# Substitutions in a minibinder against phosphinothricin N-acetyltransferase

The target is phosphinothricin N-acetyltransferase.

Target sequence: MSPERRPVEIRPATAADMAAVCDIVNHYIETSTVNFRTEPQTPQEWIDDLERLQDRYPWLVAEVEGVVAGIAYAGPWKARNAYDWTVESTVYVSHRHQRLGLGSTLYTHLLKSMEAQGFKSVVAVIGLPNDPSVRLHEALGYTARGTLRAAGYKHGGWHDVGFWQRDFELPAPPRPVRPVTQI

Starting binder sequence: SSPLADFLADGFSEDGFFNALQDAQYLAQHPEYDEEAKSIFRQLYKHAPPENRKLVEYEYYLFFGSKEALR

The two are predicted to dock like this:
Amino acid sequence: MSPERRPVEIRPATAADMAAVCDIVNHYIETSTVNFRTEPQTPQEWIDDLERLQDRYPWLVAEVEGVVAGIAYAGPWKARNAYDWTVESTVYVSHRHQRLGLGSTLYTHLLKSMEAQGFKSVVAVIGLPNDPSVRLHEALGYTARGTLRAAGYKHGGWHDVGFWQRDFELPAPPRPVRPVTQI
Amino acid sequence: SSPLADFLADGFSEDGFFNALQDAQYLAQHPEYDEEAKSIFRQLYKHAPPENRKLVEYEYYLFFGSKEALR
């Protein structure tokens, strides 16, 4: 007889989640070059970003047994209106919850939402080297689009940044993107 | 019914695929269910469109570290 399953829950992020999200991301800011920030962030900075973006873009957290263990979120690629159909995606998984499929689960839900909203293109910006992130993105249908060499300086060295892109099938001309709250 | 059974019965829908994938991921967290998880991954690989097969290969490797082919 199988034990009772303990699901991973994927749900919209709330302001109450942002302290945990901040801790997850600050681990990577402090211990690695995969995030180009050089100083830790505050929970309030995350709350401010969530409140600014959540009505238009998906912001999702993964819970494992009541613990926030990951985040995936989208935001605008660039401010000019011709970019309205291009979105940037980001994912972080707690270093304490690695190798549980959380990154792919979060991104699967994020991509489904963005496709339903009518976005044409999703871009991920990856600080290099980061083979686990590259493999994840490519498994989810992103394709490499280029590398900027020595784009950032952190922890005593220059680091490259790479761009990965996933396209969705859309007609031309596209309809206006639907806010995430309307899908 | 199980998420895999639903996927097989619903004509291999995209929603059914991802529900079954989540089930396989959950089972794969528990070594005593490795063979059940592997069985689900193999069925998903067999019936998924080509773009989702890459995801199945990635997930299988993530949990089991094997070069055993799903194909």
């Amino acid at each position: 007889m199988s034990p009772e399953r303990r699901p991973v829950e994927i749900r919209p992020a709330t302001a109450a989640d942002m302290a945990a999200v901040c801790d997850i991301v600050n681990h990577y800011i402090e211990t690695s070059t995969v995030n180009f920030r050089t100083e830790p962030q505050t929970p309030q900075e995350w709350i401010d970003d969530l409140e600014r973006l959540q009505d238009r873009y998906p912001w999702l957290v993964a819970e494992v047994e009541g613990v926030v263990a990951g985040i995936a979120y989208a935001g605008p690629w660039k401010a000019r209106n011709a970019y309205d159909w291009t979105v940037e995606s980001t994912v972080y998984v707690s270093h304490r919850h690695q190798r549980l499929g959380l990154g792919s689960t979060l991104y699967t839900h994020l991509l489904k939402s963005m496709e339903a909203q009518g976005f044409k293109s999703v871009v991920a910006v990856i600080g290099l080297p980061n083979d686990p992130s590259v493999r994840l993105h490519e498994a989810l249908g992103y394709t490499a689009r280029g590398t900027l060499r020595a784009a950032g300086y952190k922890h005593g060295g220059w680091h490259d940044v790479g761009f990965w892109q996933r396209d969705f099938e859309l007609p031309a001309p596209p309809r206006p993107v639907r806010p995430v709250t309307q899908i | 019914s199980s998420p895999l059974a639903d996927f097989l019965a619903d004509g291999f829908s995209e929603d059914g695929f991802f529900n079954a994938l989540q089930d396989a991921q959950y089972l794969a967290q528990h070594p005593e269910y490795d063979e059940e998880a592997k069985s689900i991954f193999r069925q998903l690989y067999k019936h998924a469109p080509p773009e989702n097969r890459k995801l199945v290969e990635y997930e299988y490797y993530l949990f089991f570290g094997s070069k055993e082919a799903l194909r």

All structures and changes in binding described here are computational predictions, not measurements.

## The binder's second and fourth helices

The first mutant combines Q29F in helix 2 with Y58S and L62D in helix 4, and its predicted effect is to reduce binding relative to the starting design. Neither protein can be placed reliably on the target, so contacts cannot explain the difference. The starting design remains the best design so far.

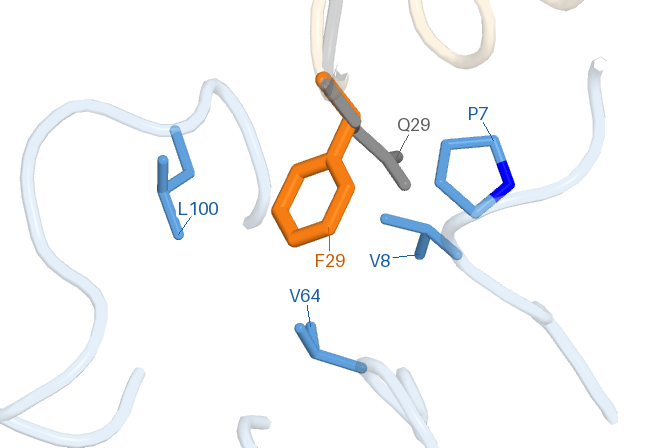
Q29F near target P7, V8, V64 and L100, with the old binder overlaid on the new pose and the old side chain gray, the new one orange and target residues blue. In every panel, a dashed line is a polar contact in that particular model; the text goes by what most predictions agree on, which may be fewer bonds.

With Q25L and H30D, the modelled complex is likely far tighter than with the starting design. The binder now adopts a well-defined position, with L25 in helix 2 resting against target L100, while D30, in a loop, makes no lasting contact. Replacing a polar amide with leucine plausibly suits this hydrophobic partner, although the two substitutions are not tested separately. Both are carried forward.

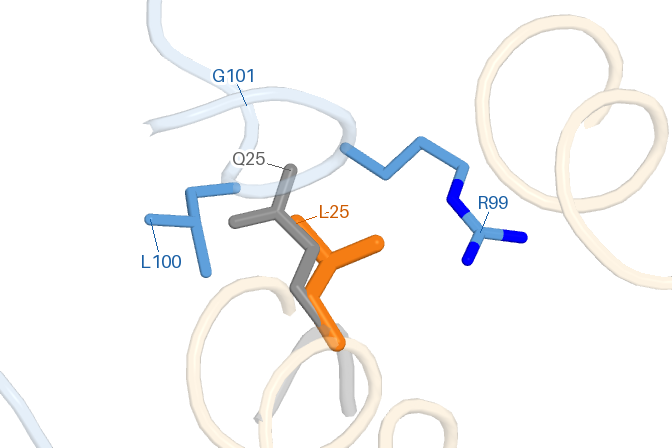
Q25L beside target R99, L100 and G101, with the old binder overlaid on the new pose.

The E14M, E36R and Y61I mutant is predicted to be much the same as the best design so far. In helix 2, E14 only grazes target T108, whereas methionine lies against T108, H109 and K112. In helix 4, however, isoleucine gives up the contact of Y61 with target R135, and R36 in helix 3 loses a faint one with target S2. Gains and losses may cancel, and none of these substitutions is kept.

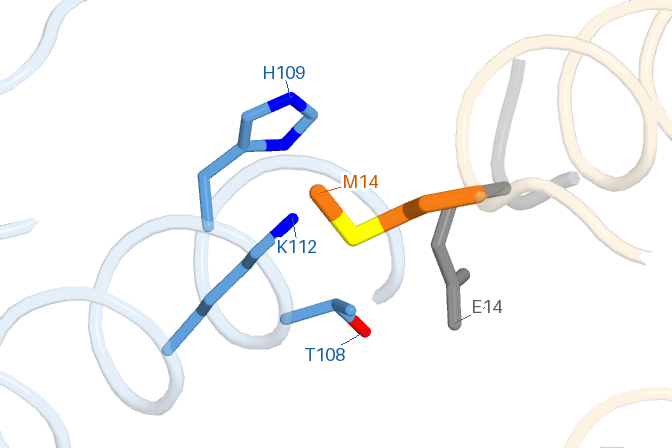
E14M with target T108, H109 and K112.

## The surface facing target R6, R99 and S104

Carrying L25P, Y26H and F63L, the binder is expected to bind far worse than the best design so far. P25 still meets target L100, but proline lacks the amide hydrogen that sustains a helix and may distort helix 2. H26 retains the tyrosine's contact and backbone hydrogen bond with target R6 but loses R5. In helix 4, L63 exchanges packing against target R99 for a main-chain hydrogen bond, and binder L55 parts from target A139. The mutant is discarded.

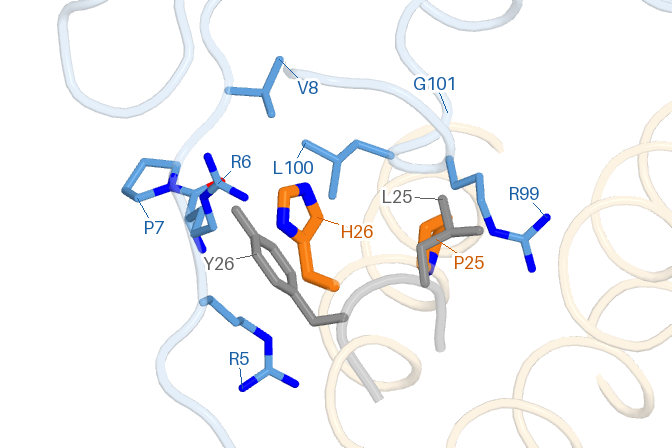
Y26H and L25P with target R5 to V8 and R99 to G101.

The predicted effect of D23Y, Y26V and Y58M is to reduce binding greatly. D23 only brushes target R5 beforehand, but Y26 engages R5 and R6, and Y58 lies across target R135, L136 and A139. The mutant has no dependable binding mode, perhaps because two broad aromatic surfaces disappear together, and it is set aside.

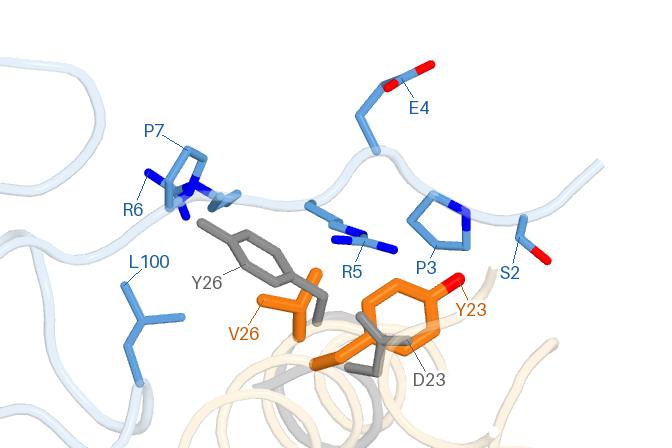
Y26V and D23Y with target S2 to P7 and L100.

The complex bearing N19D, E59Q and F63I is likely far looser in the model than that of the best design so far. Originally, N19 in helix 2 skims target R5, E59 in helix 4 hydrogen-bonds to target S104, and F63 leans on R99. Glutamine is a weaker acceptor than glutamate and isoleucine lacks a flat ring, but without a credible arrangement for the mutant these explanations remain tentative. It is not retained.

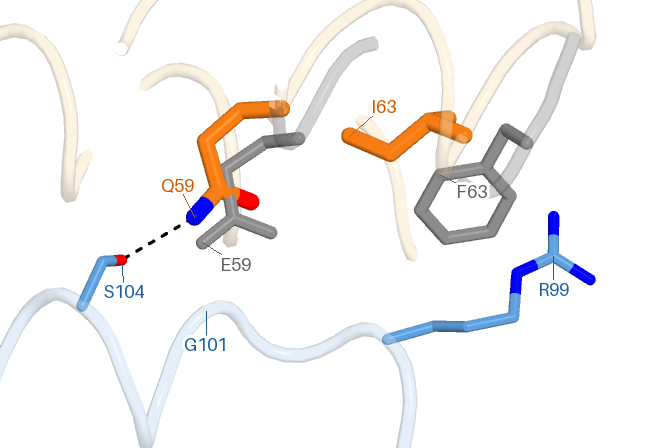
E59Q and F63I near target R99, G101 and S104.

The L27A, E59D and F63Y mutant is also a much weaker binder by prediction, and is dropped. Alanine removes most of a helix 2 side chain that rests on target S2 and P3, aspartate shortens the reach toward S104, and tyrosine adds a hydroxyl beside R99. The mutant's placement is too uncertain to show which change matters.

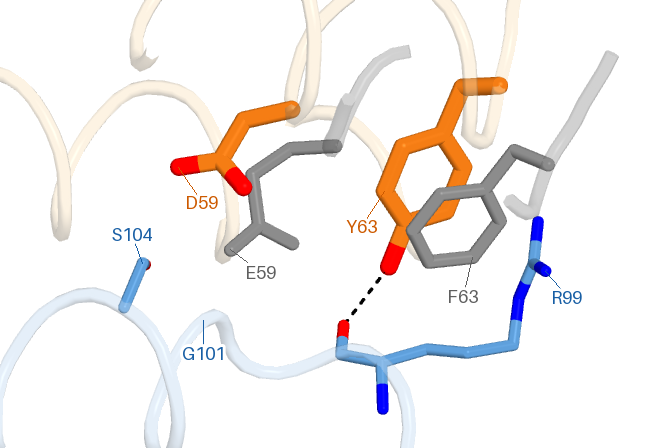
F63Y and E59D near target R99, G101 and S104.

## The region around target L100 and A139

Carrying Q22N and K54R, the binder is predicted to bind worse than the best design so far. In helix 2, the shorter N22 trades contact with target V8 for a hydrogen bond to the L100 backbone. In helix 4, R54 stays against target A139 and adds a hydrogen bond to the E138 backbone. The new bonds may not repay the lost packing, and the pair is not adopted.

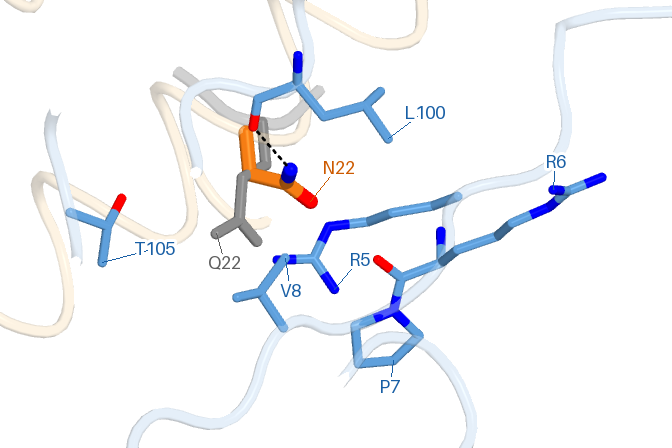
Q22N with target R5 to V8, L100 and T105.

Pairing D23Y with K54R sharply reduces computed binding. D23 has only a marginal contact with target R5, K54 rests on target A139, and the mutant finds no convincing position. These contacts do not account for so large a loss, and the best design so far is unchanged.

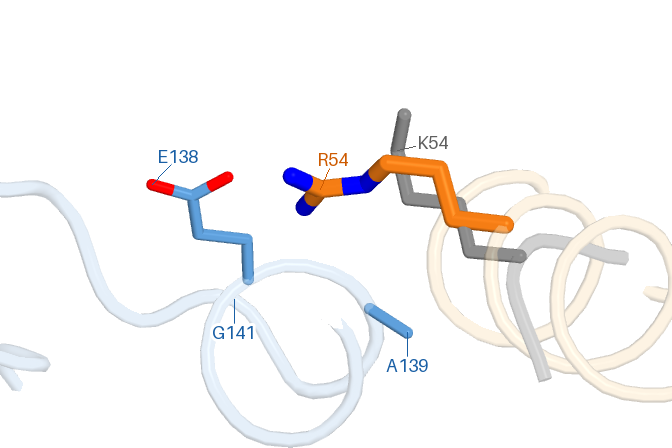
K54R near target E138, A139 and G141.

With L25Q, E59F and F63Y, the predicted complex is likely far looser than that of the best design so far. Glutamine returns a polar group to the site facing target L100, phenylalanine cannot reproduce the hydrogen bond to S104, and the ring beside R99 gains a hydroxyl. As in the starting design, which also has Q25, the binding mode is unresolved. The mutant is abandoned.

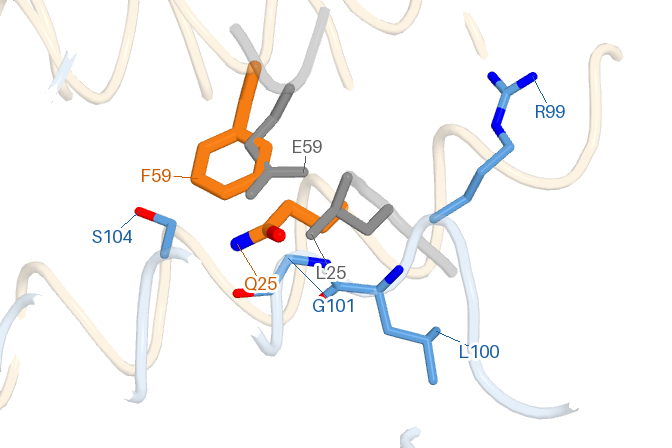
E59F and L25Q near target R99, L100, G101 and S104.

The Q22N, K54R and L62E mutant, modelled with the target, appears to be a stronger binder than the best design so far. In helix 4, L62 sits against target R99 and bonds to it through the main chain, whereas E62 forms a salt bridge with target R135. N22 preserves the V8 contact and hydrogen-bonds to target T105 and the L100 backbone, while R54 bonds to the A139 backbone. Binder Y26 shifts from target R5 and R6 to P7 and E65, and binder D23 settles against R5.

Because Q22N and K54R fare worse without it, L62E makes the difference in this background, probably through charge pairing and the accompanying rearrangement. All three substitutions are carried forward.

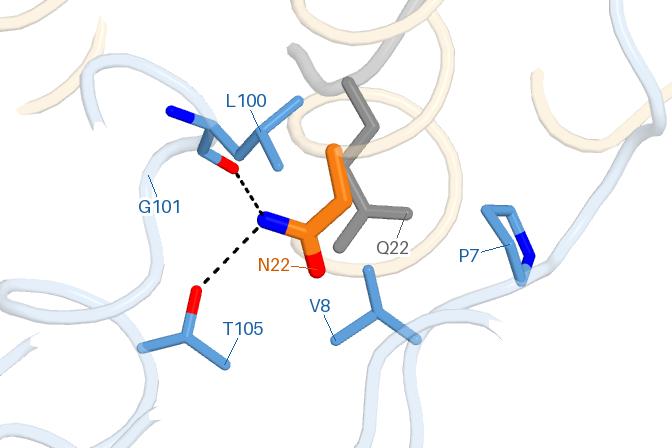
Q22N with target P7, V8, L100, G101 and T105.

## The target's amino terminus and the flanking helices

Carrying D23Y, L27R and K67V, the binder is expected to bind better than the best design so far. Y23 surrenders the aspartate's salt bridge with target R5 and lays its ring against E4 and P7. R27 loses a slight contact with R5, and loop position 67 has no persistent partner before or after. Elsewhere, binder S1 and N19 gain hydrogen bonds to target R5, and binder D15 pairs with R6.

Helix 2 thus seems to hold the target's amino-terminal loop more extensively. No single substitution can be credited, and the earlier losses in mutants containing D23Y suggest that context matters. All three are kept.

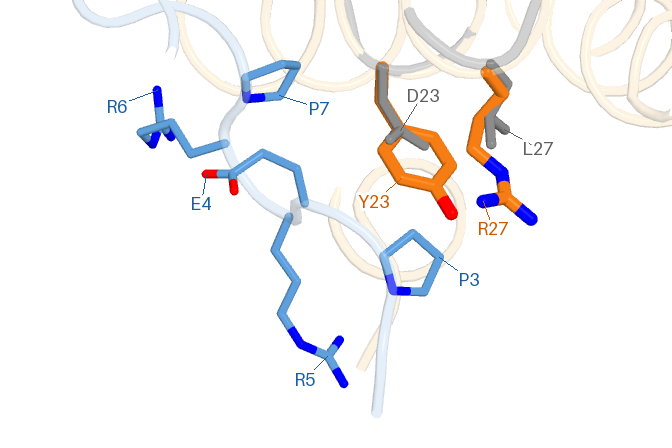
D23Y and L27R with target P3 to P7.

The predicted effect of E14S, Q29L and L55M is to reduce binding. Serine loses the salt bridge of E14 with target K112, and L29 keeps contact with target L100 but cannot make the glutamine's hydrogen bond to the R99 backbone. M55 retains target L140 while exchanging A139 for S104. Binder E59 gains packing on S104, but F63 loses its main-chain bond to R99. The lost polar contacts plausibly outweigh the gains, and the mutant is discarded.

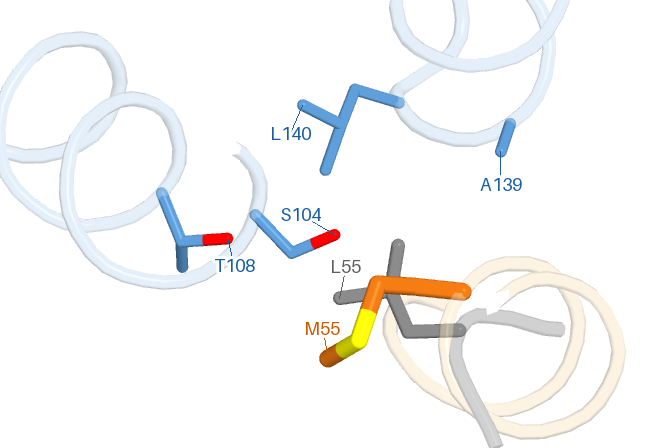
L55M with target S104, T108, A139 and L140.

With Y58F and F63N, the modelled complex is likely no different in strength from that of the best design so far. F58 covers target R135, L136 and A139 just as tyrosine does, suggesting that the hydroxyl is dispensable. N63 nearly loses contact with target R99, and the salt bridge from binder E14 to K112 disappears, without evident net cost. Neither substitution is adopted.

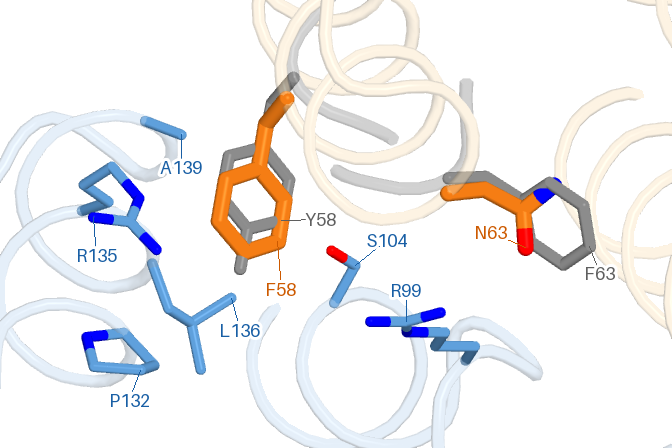
Y58F and F63N with target R99, S104, P132, R135, L136 and A139.

The R27L and Y58F mutant is predicted to be a weaker binder than the best design so far. F58 again preserves its contacts. Unlike arginine, L27 touches target P3, and binder Y23, Y26 and Y33 gain contacts with target R5, P3 and M1, respectively. However, binder D15 and N19 lose their bonds to R6 and R5. Leucine may draw the target's loop into a less favorable position, although its effect is not isolated. The mutant is not kept.

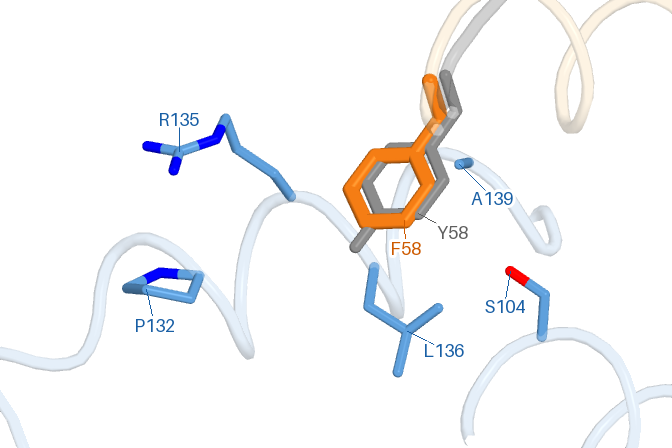
Y58F with target S104, P132, R135, L136 and A139.

## The interface as a whole

The best design overall carries Q22N, D23Y, Q25L, L27R, H30D, K54R, L62E and K67V. It has a confidently modelled interface and is predicted to bind far better than the starting design.

Final binder sequence: SSPLADFLADGFSEDGFFNALNYALYRAQDPEYDEEAKSIFRQLYKHAPPENRRLVEYEYYEFFGSVEALR

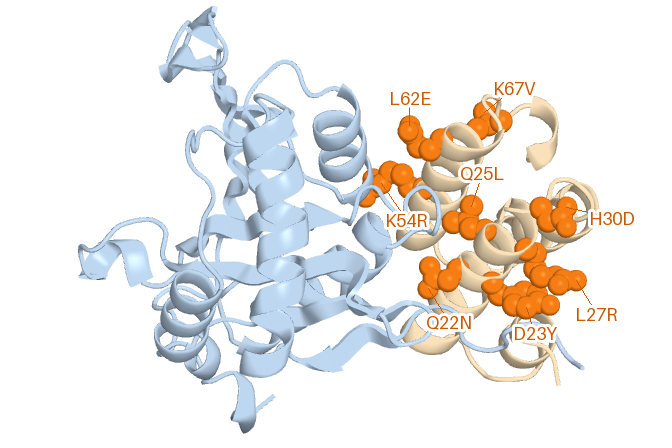
The final complex, with the target pale blue, the binder pale orange and side chains that differ from the start shown as orange spheres.

The predictions favor hydrophobic contacts bordered by well-placed polar groups. On binder helix 2, this means leucine at 25 against target L100, tyrosines at 23 and 26 around P7, and amides at 19, 22 and 29 bonding to the target backbone. F18, never varied, covers target S104, T105 and T108. On helix 4, the favored arrangement has leucine at 55 against target A139 and L140, an aromatic ring at 58 over R135, L136 and A139, and E59 and R54 bonding to S104 and the A139 backbone. Acidic binder residues 14, 15, 51 and 62 meet target K112, R6, R166 and R135, respectively, with the clearest evidence for glutamate at 62.

The predictions disfavor mutants that put proline or glutamine at 25, replace Y26 or E59, or remove the ring at 58, although each of these changes comes with others. Added contacts are not enough in themselves, and appear least useful when they displace hydrogen bonds and salt bridges already in place.